A nanobody against a bacterial HEPN domain protein

The target is a bacterial HEPN domain protein. Its binding site is a helical surface where hydrophobic side chains lie among charged ones.

Target sequence: MADIKLVKEWFQYASNDLIIAQHAINDVYPKLLEIACYHCQQSAEKSLKGYLFFKDIEPPKKHDLRLLNSLCLELDKAFEVIRPYCADLTGYGVLTRYPNELDVDEAITKSVLDKAKQVYDFCLMKVSIVEIEMAEKENE

Starting nanobody: QVQLQESGGGLVQAGGSLRLSCAASGSNLKNRIMGWYRQAPGKQREFVAISFLDYKEYAGSVKGRFTISRDNAKNTVYLQMNSLEPEDTAVYYCNVLQNAKFYWGQGTQVTVSA

Predicted complex (target, then binder):
Amino acid sequence: MADIKLVKEWFQYASNDLIIAQHAINDVYPKLLEIACYHCQQSAEKSLKGYLFFKDIEPPKKHDLRLLNSLCLELDKAFEVIRPYCADLTGYGVLTRYPNELDVDEAITKSVLDKAKQVYDFCLMKVSIVEIEMAEKENE
Amino acid sequence: QVQLQESGGGLVQAGGSLRLSCAASGSNLKNRIMGWYRQAPGKQREFVAISFLDYKEYAGSVKGRFTISRDNAKNTVYLQMNSLEPEDTAVYYCNVLQNAKFYWGQGTQVTVSA
């Protein structure tokens, strides 16, 4: 039986990364686009790990979203649909040490954020906690 | 703020067909997880169908009879229900998952008579 409390914490941390990424784009001047992309990757990583914990599988201590997605795929073929997003996001998991190494603009960064949100929502949909909350809290 | 409005419910004889529509306003449904759920009297709300990108999933009880589809230009998701049975009688709800929150429509009644 999965530790539901731990699973919810993983998704909360993933959500926090999306909040930070959004602020780095919208509320910080000059815009911190590379940092926003980093947090987008972090959110996707935590979302995939949260799903693996939900399935009673300890995720490897890795940042490679392709690897994490492939582990999820072994459990549910539906994870194929987010494979392109994981491929697009995985490179942002390391902040660069050199100027201009990561060439992102605002449009690219907003696209990266939307992909991370879609990964988060997909993983959340696959976790039964959301289904229980959906059935019980529709008046919220 | 997302608002969803279902339509297309009604009374139909067993073996018949209905097409439900769910129109969205306040947000673009493109690339969003959209679903259909139903609740029969005295039962919990149950999953019917989900659409996300090219991915579609159906409850076992409706697989092969129901088809979820969407028209992104009209910001609308559909549920085509064929070979309806009395057991399909329920209030049907559409939803969207956006930013970790489910948004629900008001529901549309489907009644299948024997």

Both chains are numbered sequentially, without an antibody numbering scheme. All structures and mutational effects here come from computational prediction, not measurement. Each variant is made from, and compared with, the best design so far, called the incumbent. Mutations are always in the binder.

The first variant is N31L+A100K. In CDR1, Asn31 grazes target Gln118; in CDR3, Ala100 rests on target Tyr120 and forms a backbone hydrogen bond to Asp121. The change is predicted to reduce affinity sharply, and no reliable pose emerges. Lysine may be too long for so close an approach, although either mutation could be responsible.

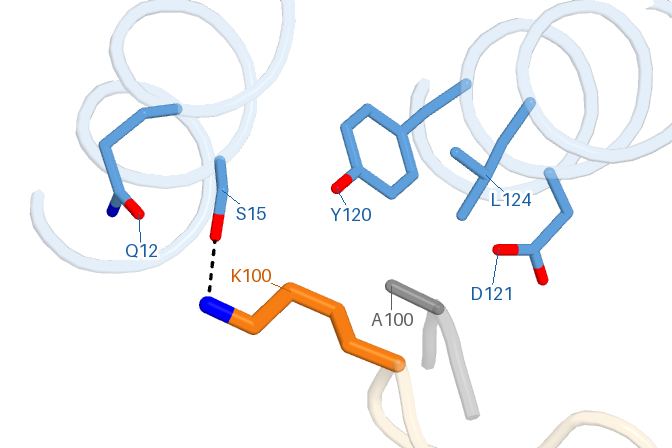
A100K near target Tyr120, Asp121 and Leu124, with the old side chain gray, the new one orange and target residues blue. Dashes in these pictures mark polar contacts in a single prediction; the discussion ignores those that don't recur across predictions.

Y55N+A100I alters the same alanine and CDR2 Tyr55, which lies against target Ala78 and Val81 and hydrogen-bonds to Lys126. The computed verdict is a large loss, with no dependable complex. Asparagine lacks the ring's surface and reach, and isoleucine may crowd the backbone contact.

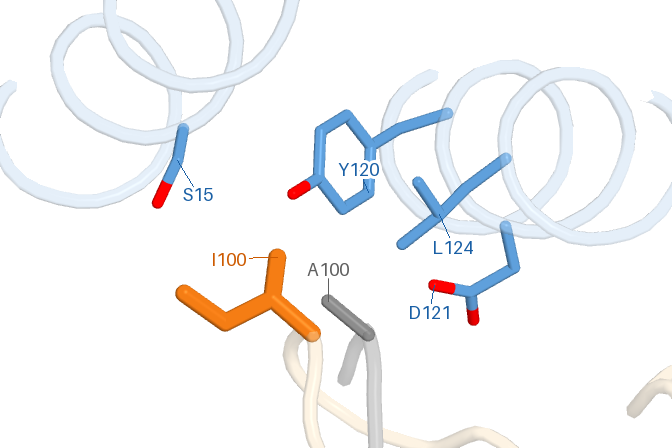
A100I near target Tyr120, Asp121 and Leu124.

L53S+F102N replaces CDR2 Leu53, which contacts target Val81 and Tyr85, and CDR3 Phe102, which has no consistent partner. The target is predicted to be engaged far less well, and the placement is uncertain. Losing two hydrophobic side chains may be the cause.

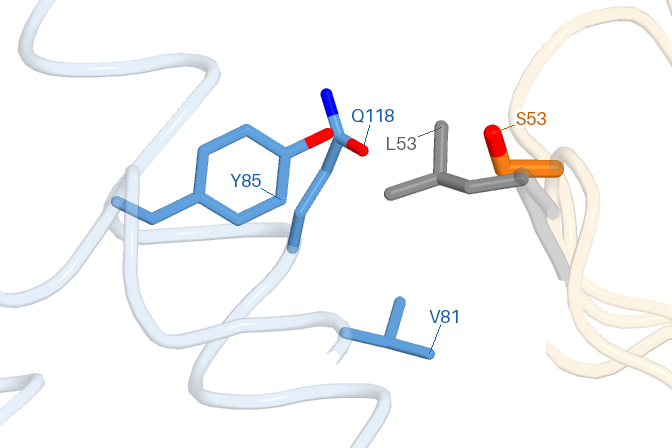
L53S near target Val81, Tyr85 and Gln118.

E57D+L97E changes CDR2 Glu57, salt-bridged to target Lys126, and CDR3 Leu97, which lies on target Asp121 and Met125. In the model, binding decreases greatly and no clear pose remains. A carboxylate at position 97 would face another carboxylate and a nonpolar methionine, a plausible mismatch.

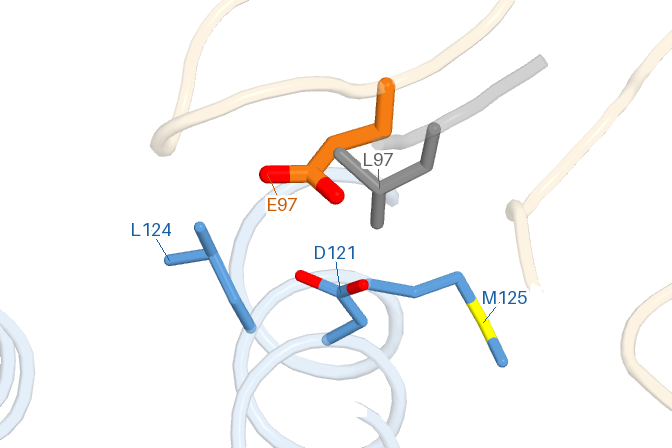
L97E near target Asp121, Leu124 and Met125.

N31R+I33F changes the lightly engaged Asn31 and its CDR1 neighbor Ile33, nestled against target Asp121, Phe122 and Met125. Predicted affinity moves steeply downward, without a credible pose. Both replacements are larger, and the ring in particular may not fit.

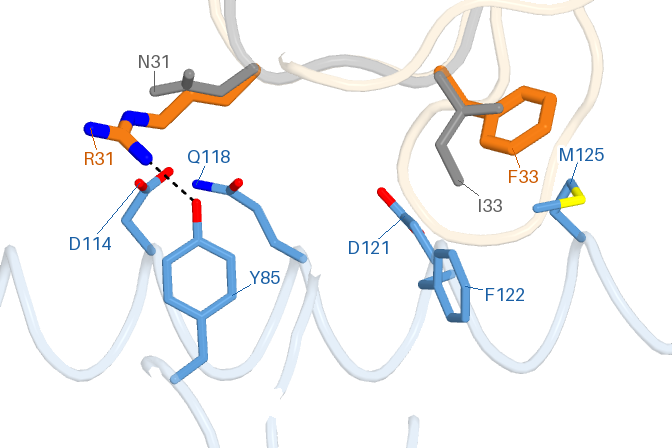
N31R+I33F near target Gln118, Asp121, Phe122 and Met125.

I50R+F52Y lies in CDR2, where Ile50 touches target Met125 and Phe52 sits among target Val81, Ile82, Gln118 and Phe122. This variant is expected to bind better and becomes the incumbent. Arg50 keeps the methionine contact and adds a salt bridge to target Glu131, which framework Tyr37 now also touches and hydrogen-bonds. Tyr52 retains Val81 and Phe122, gives up Ile82 and hydrogen-bonds to Gln118. Each mutation seems to add a polar partner while preserving nonpolar contact, but their shares cannot be separated.

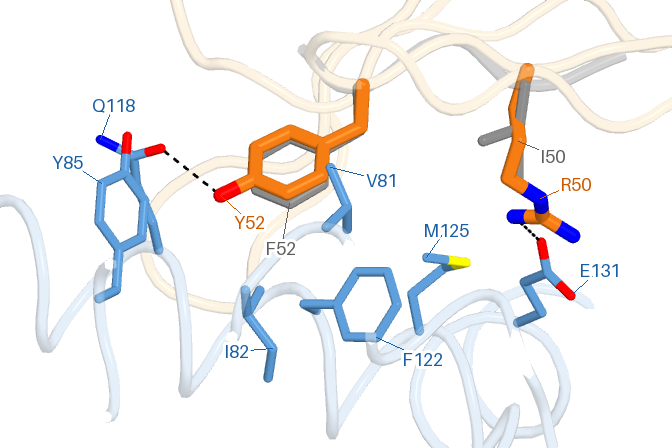
I50R+F52Y near target Val81, Gln118, Phe122, Met125 and Glu131.

Y55K+L97H removes the ring lying against target Ala78, Val81 and Lys126, along with the leucine on target Asp121. The change is predicted to be strongly affinity-reducing, and the complex is poorly defined. Lys55 could repel Lys126, while histidine is flatter and more polar than leucine.

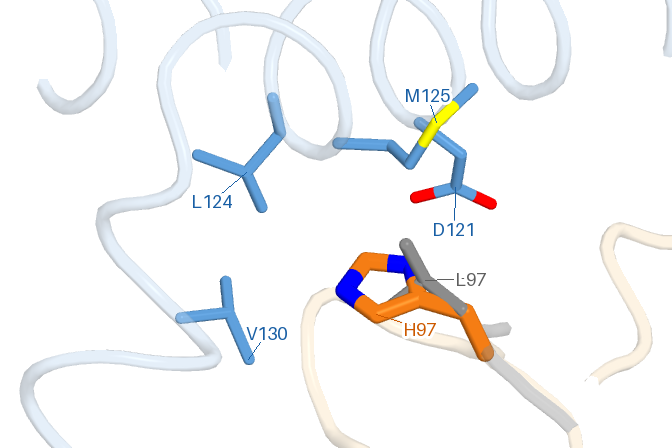
L97H, laid onto the incumbent's pose, near target Asp121, Met125 and Val130.

R50I+N99D reverts the arginine that contacts target Met125 and Glu131, and changes CDR3 Asn99, whose backbone hydrogen bond is to target Asp121. The modelled result is a heavy loss, with no trustworthy pose. Isoleucine cannot form the salt bridge, but the starting design docks with it, so repulsion between Asp99 and Asp121 may contribute.

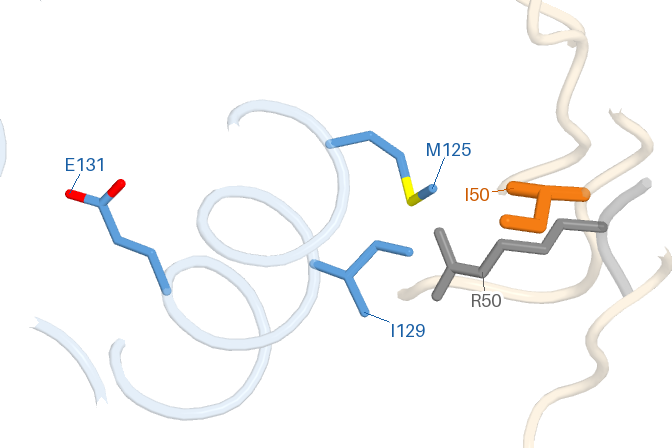
R50I near target Met125, Ile129 and Glu131.

R32N+L53Y replaces CDR1 Arg32, salt-bridged to target Asp114, and Leu53, now only brushing target Val81 and Tyr85. Predicted engagement is far worse than the incumbent's, and no firm pose is found. The lost charge or the added bulk could account for it.

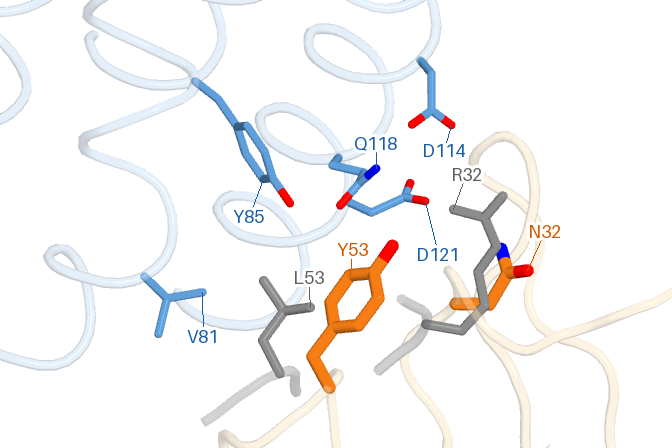
R32N+L53Y near target Val81, Tyr85 and Asp114.

L53I+Y55V changes that same leucine and the tyrosine spanning target Ala78, Val81 and Lys126. According to the model, binding decreases markedly, leaving the placement unresolved. Valine is hydrophobic but supplies neither a broad ring nor a hydrogen bond, and isoleucine's branching may also matter.

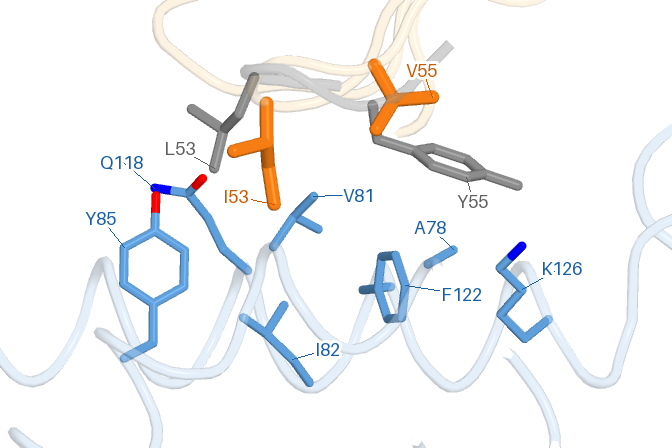
L53I+Y55V near target Ala78, Val81, Tyr85 and Lys126.

L97I+A100G alters Leu97, on target Asp121, and Ala100, which contacts target Tyr120 and Asp121. Computed affinity moves far upward, and both mutations are carried forward. Ile97 touches Asp121 and Met125, while Gly100 keeps the backbone hydrogen bond without the Tyr120 contact. Binder Asn99 now meets target Lys117, and framework Tyr37 and Trp104 reach target Val130. The pair may let CDR3 settle more closely, consistent with the poor showing of variants bearing larger residues at position 100.

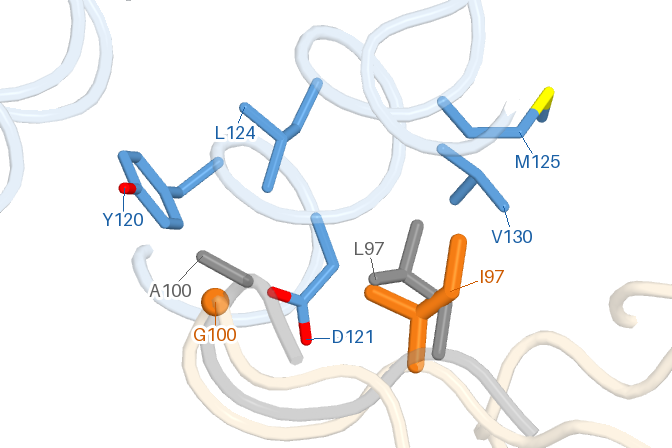
L97I+A100G near target Tyr120, Asp121, Met125 and Val130.

E57D+N99Q shortens the glutamate paired with target Lys126 and lengthens the asparagine contacting target Lys117 and Asp121. It is predicted to bind about equally, so the incumbent stays. Gln99 preserves both contacts, Asp57 loses the salt bridge, and contacts elsewhere with target Leu124, Val130 and Glu138 lapse. The bridge appears dispensable, which casts suspicion on L97E in the earlier pairing.

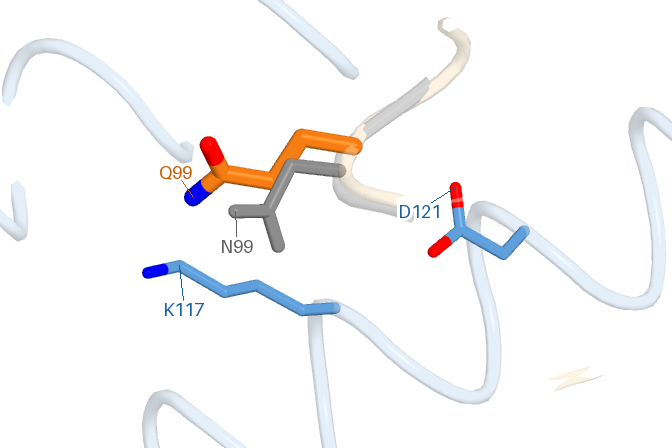
N99Q near target Lys117 and Asp121.

L53P+D54E changes CDR2 Leu53, resting on target Val81, and Asp54, which only skims it. The pair is predicted to lower affinity greatly. The pose shifts, with Pro53 scarcely reaching Val81 and Glu54 finding no steady partner. Binder Tyr52 gains a hydrogen bond to target Lys126, but Arg50 approaches that lysine and Glu57 approaches target Asp76, both like-charge pairs. Contacts with target Gln118, Asp121 and Met134 are lost. Proline may distort the loop.

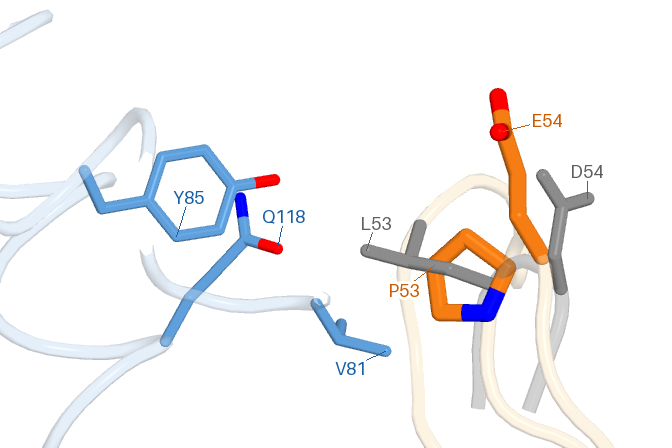
L53P+D54E near target Val81, Tyr85 and Gln118.

D54S+F102M replaces the same aspartate and Phe102, which by now lies against target Leu124, Ile129 and Val130. The computed verdict is a gain, making this the incumbent. Ser54 still only grazes Val81, and Met102 retains just Val130. Binder Ile33, Tyr37 and Leu53 lose their respective contacts with target Phe122, Val130 and Val81. The contacts do not explain the improvement.

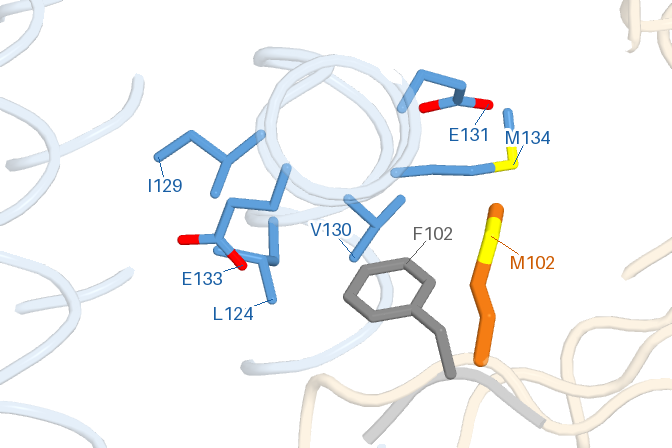
F102M near target Leu124, Ile129 and Val130.

R32N+N99H changes the arginine paired with target Asp114 and the asparagine beside target Lys117 and Asp121. In the prediction, the target is engaged about as well as by the incumbent, which is retained. Asn32 merely brushes Asp121, while His99 keeps the asparagine's contacts. Binder Tyr37 and Ile97 gain target Val130, and Leu53 regains Val81. The salt bridge seems expendable or compensated, suggesting that L53Y was the earlier liability.

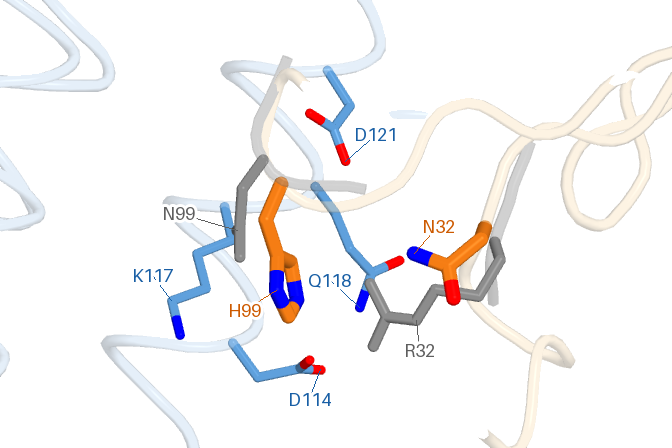
R32N+N99H near target Asp114, Lys117 and Asp121.

S54W+N99R enlarges Ser54, at the edge of target Val81, and Asn99, again beside Lys117 and Asp121. Modelled binding decreases drastically, with no convincing pose. Tryptophan may be too bulky, or Arg99 may be repelled by Lys117.

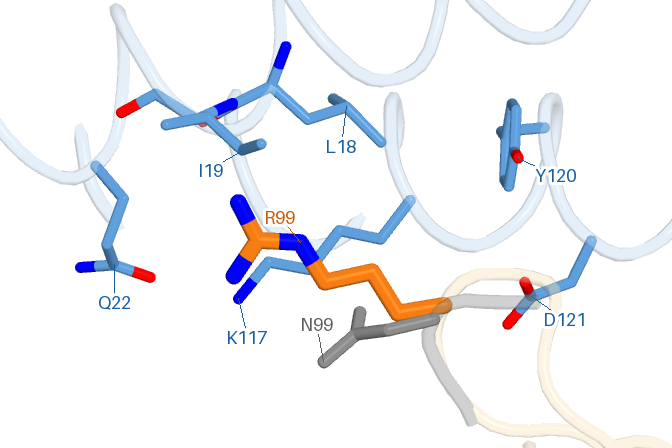
N99R near target Lys117, Tyr120 and Asp121.

The best design carries I50R+F52Y+D54S+L97I+A100G+F102M. It is predicted to bind far better than the starting nanobody, with a confidently modelled interface.

Final nanobody: QVQLQESGGGLVQAGGSLRLSCAASGSNLKNRIMGWYRQAPGKQREFVARSYLSYKEYAGSVKGRFTISRDNAKNTVYLQMNSLEPEDTAVYYCNVIQNGKMYWGQGTQVTVSA

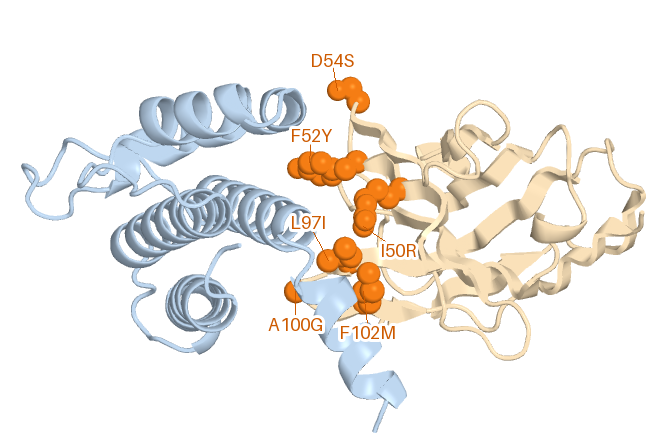
The final complex, with the target pale blue, the binder pale orange and the mutated side chains as orange spheres.

Because the mutations come in pairs, preferences at single positions remain inferences. The predictions favor covering target Met125 and Asp121 with aliphatic side chains, binder Ile33 and Ile97, and flanking the Val81 patch with Tyr52 and Tyr55, whose hydroxyls reach target Gln118 and Lys126. Binder Arg50 suits the span from Met125 to Glu131, while Met102 covers target Val130 and framework Tyr37, Arg45 and Trp104 gather around target Met134. In CDR3, the predictions favor backbone hydrogen bonds to Asp121, from a neutral polar residue at position 99 and glycine at 100, with a small serine at CDR2 position 54.

The salt bridges to target Asp114 and Lys126 appear less important. The predictions argue against replacing binder Leu53 or Tyr55, adding bulk at positions 33, 54 or 100, and placing charge at 97 or 99.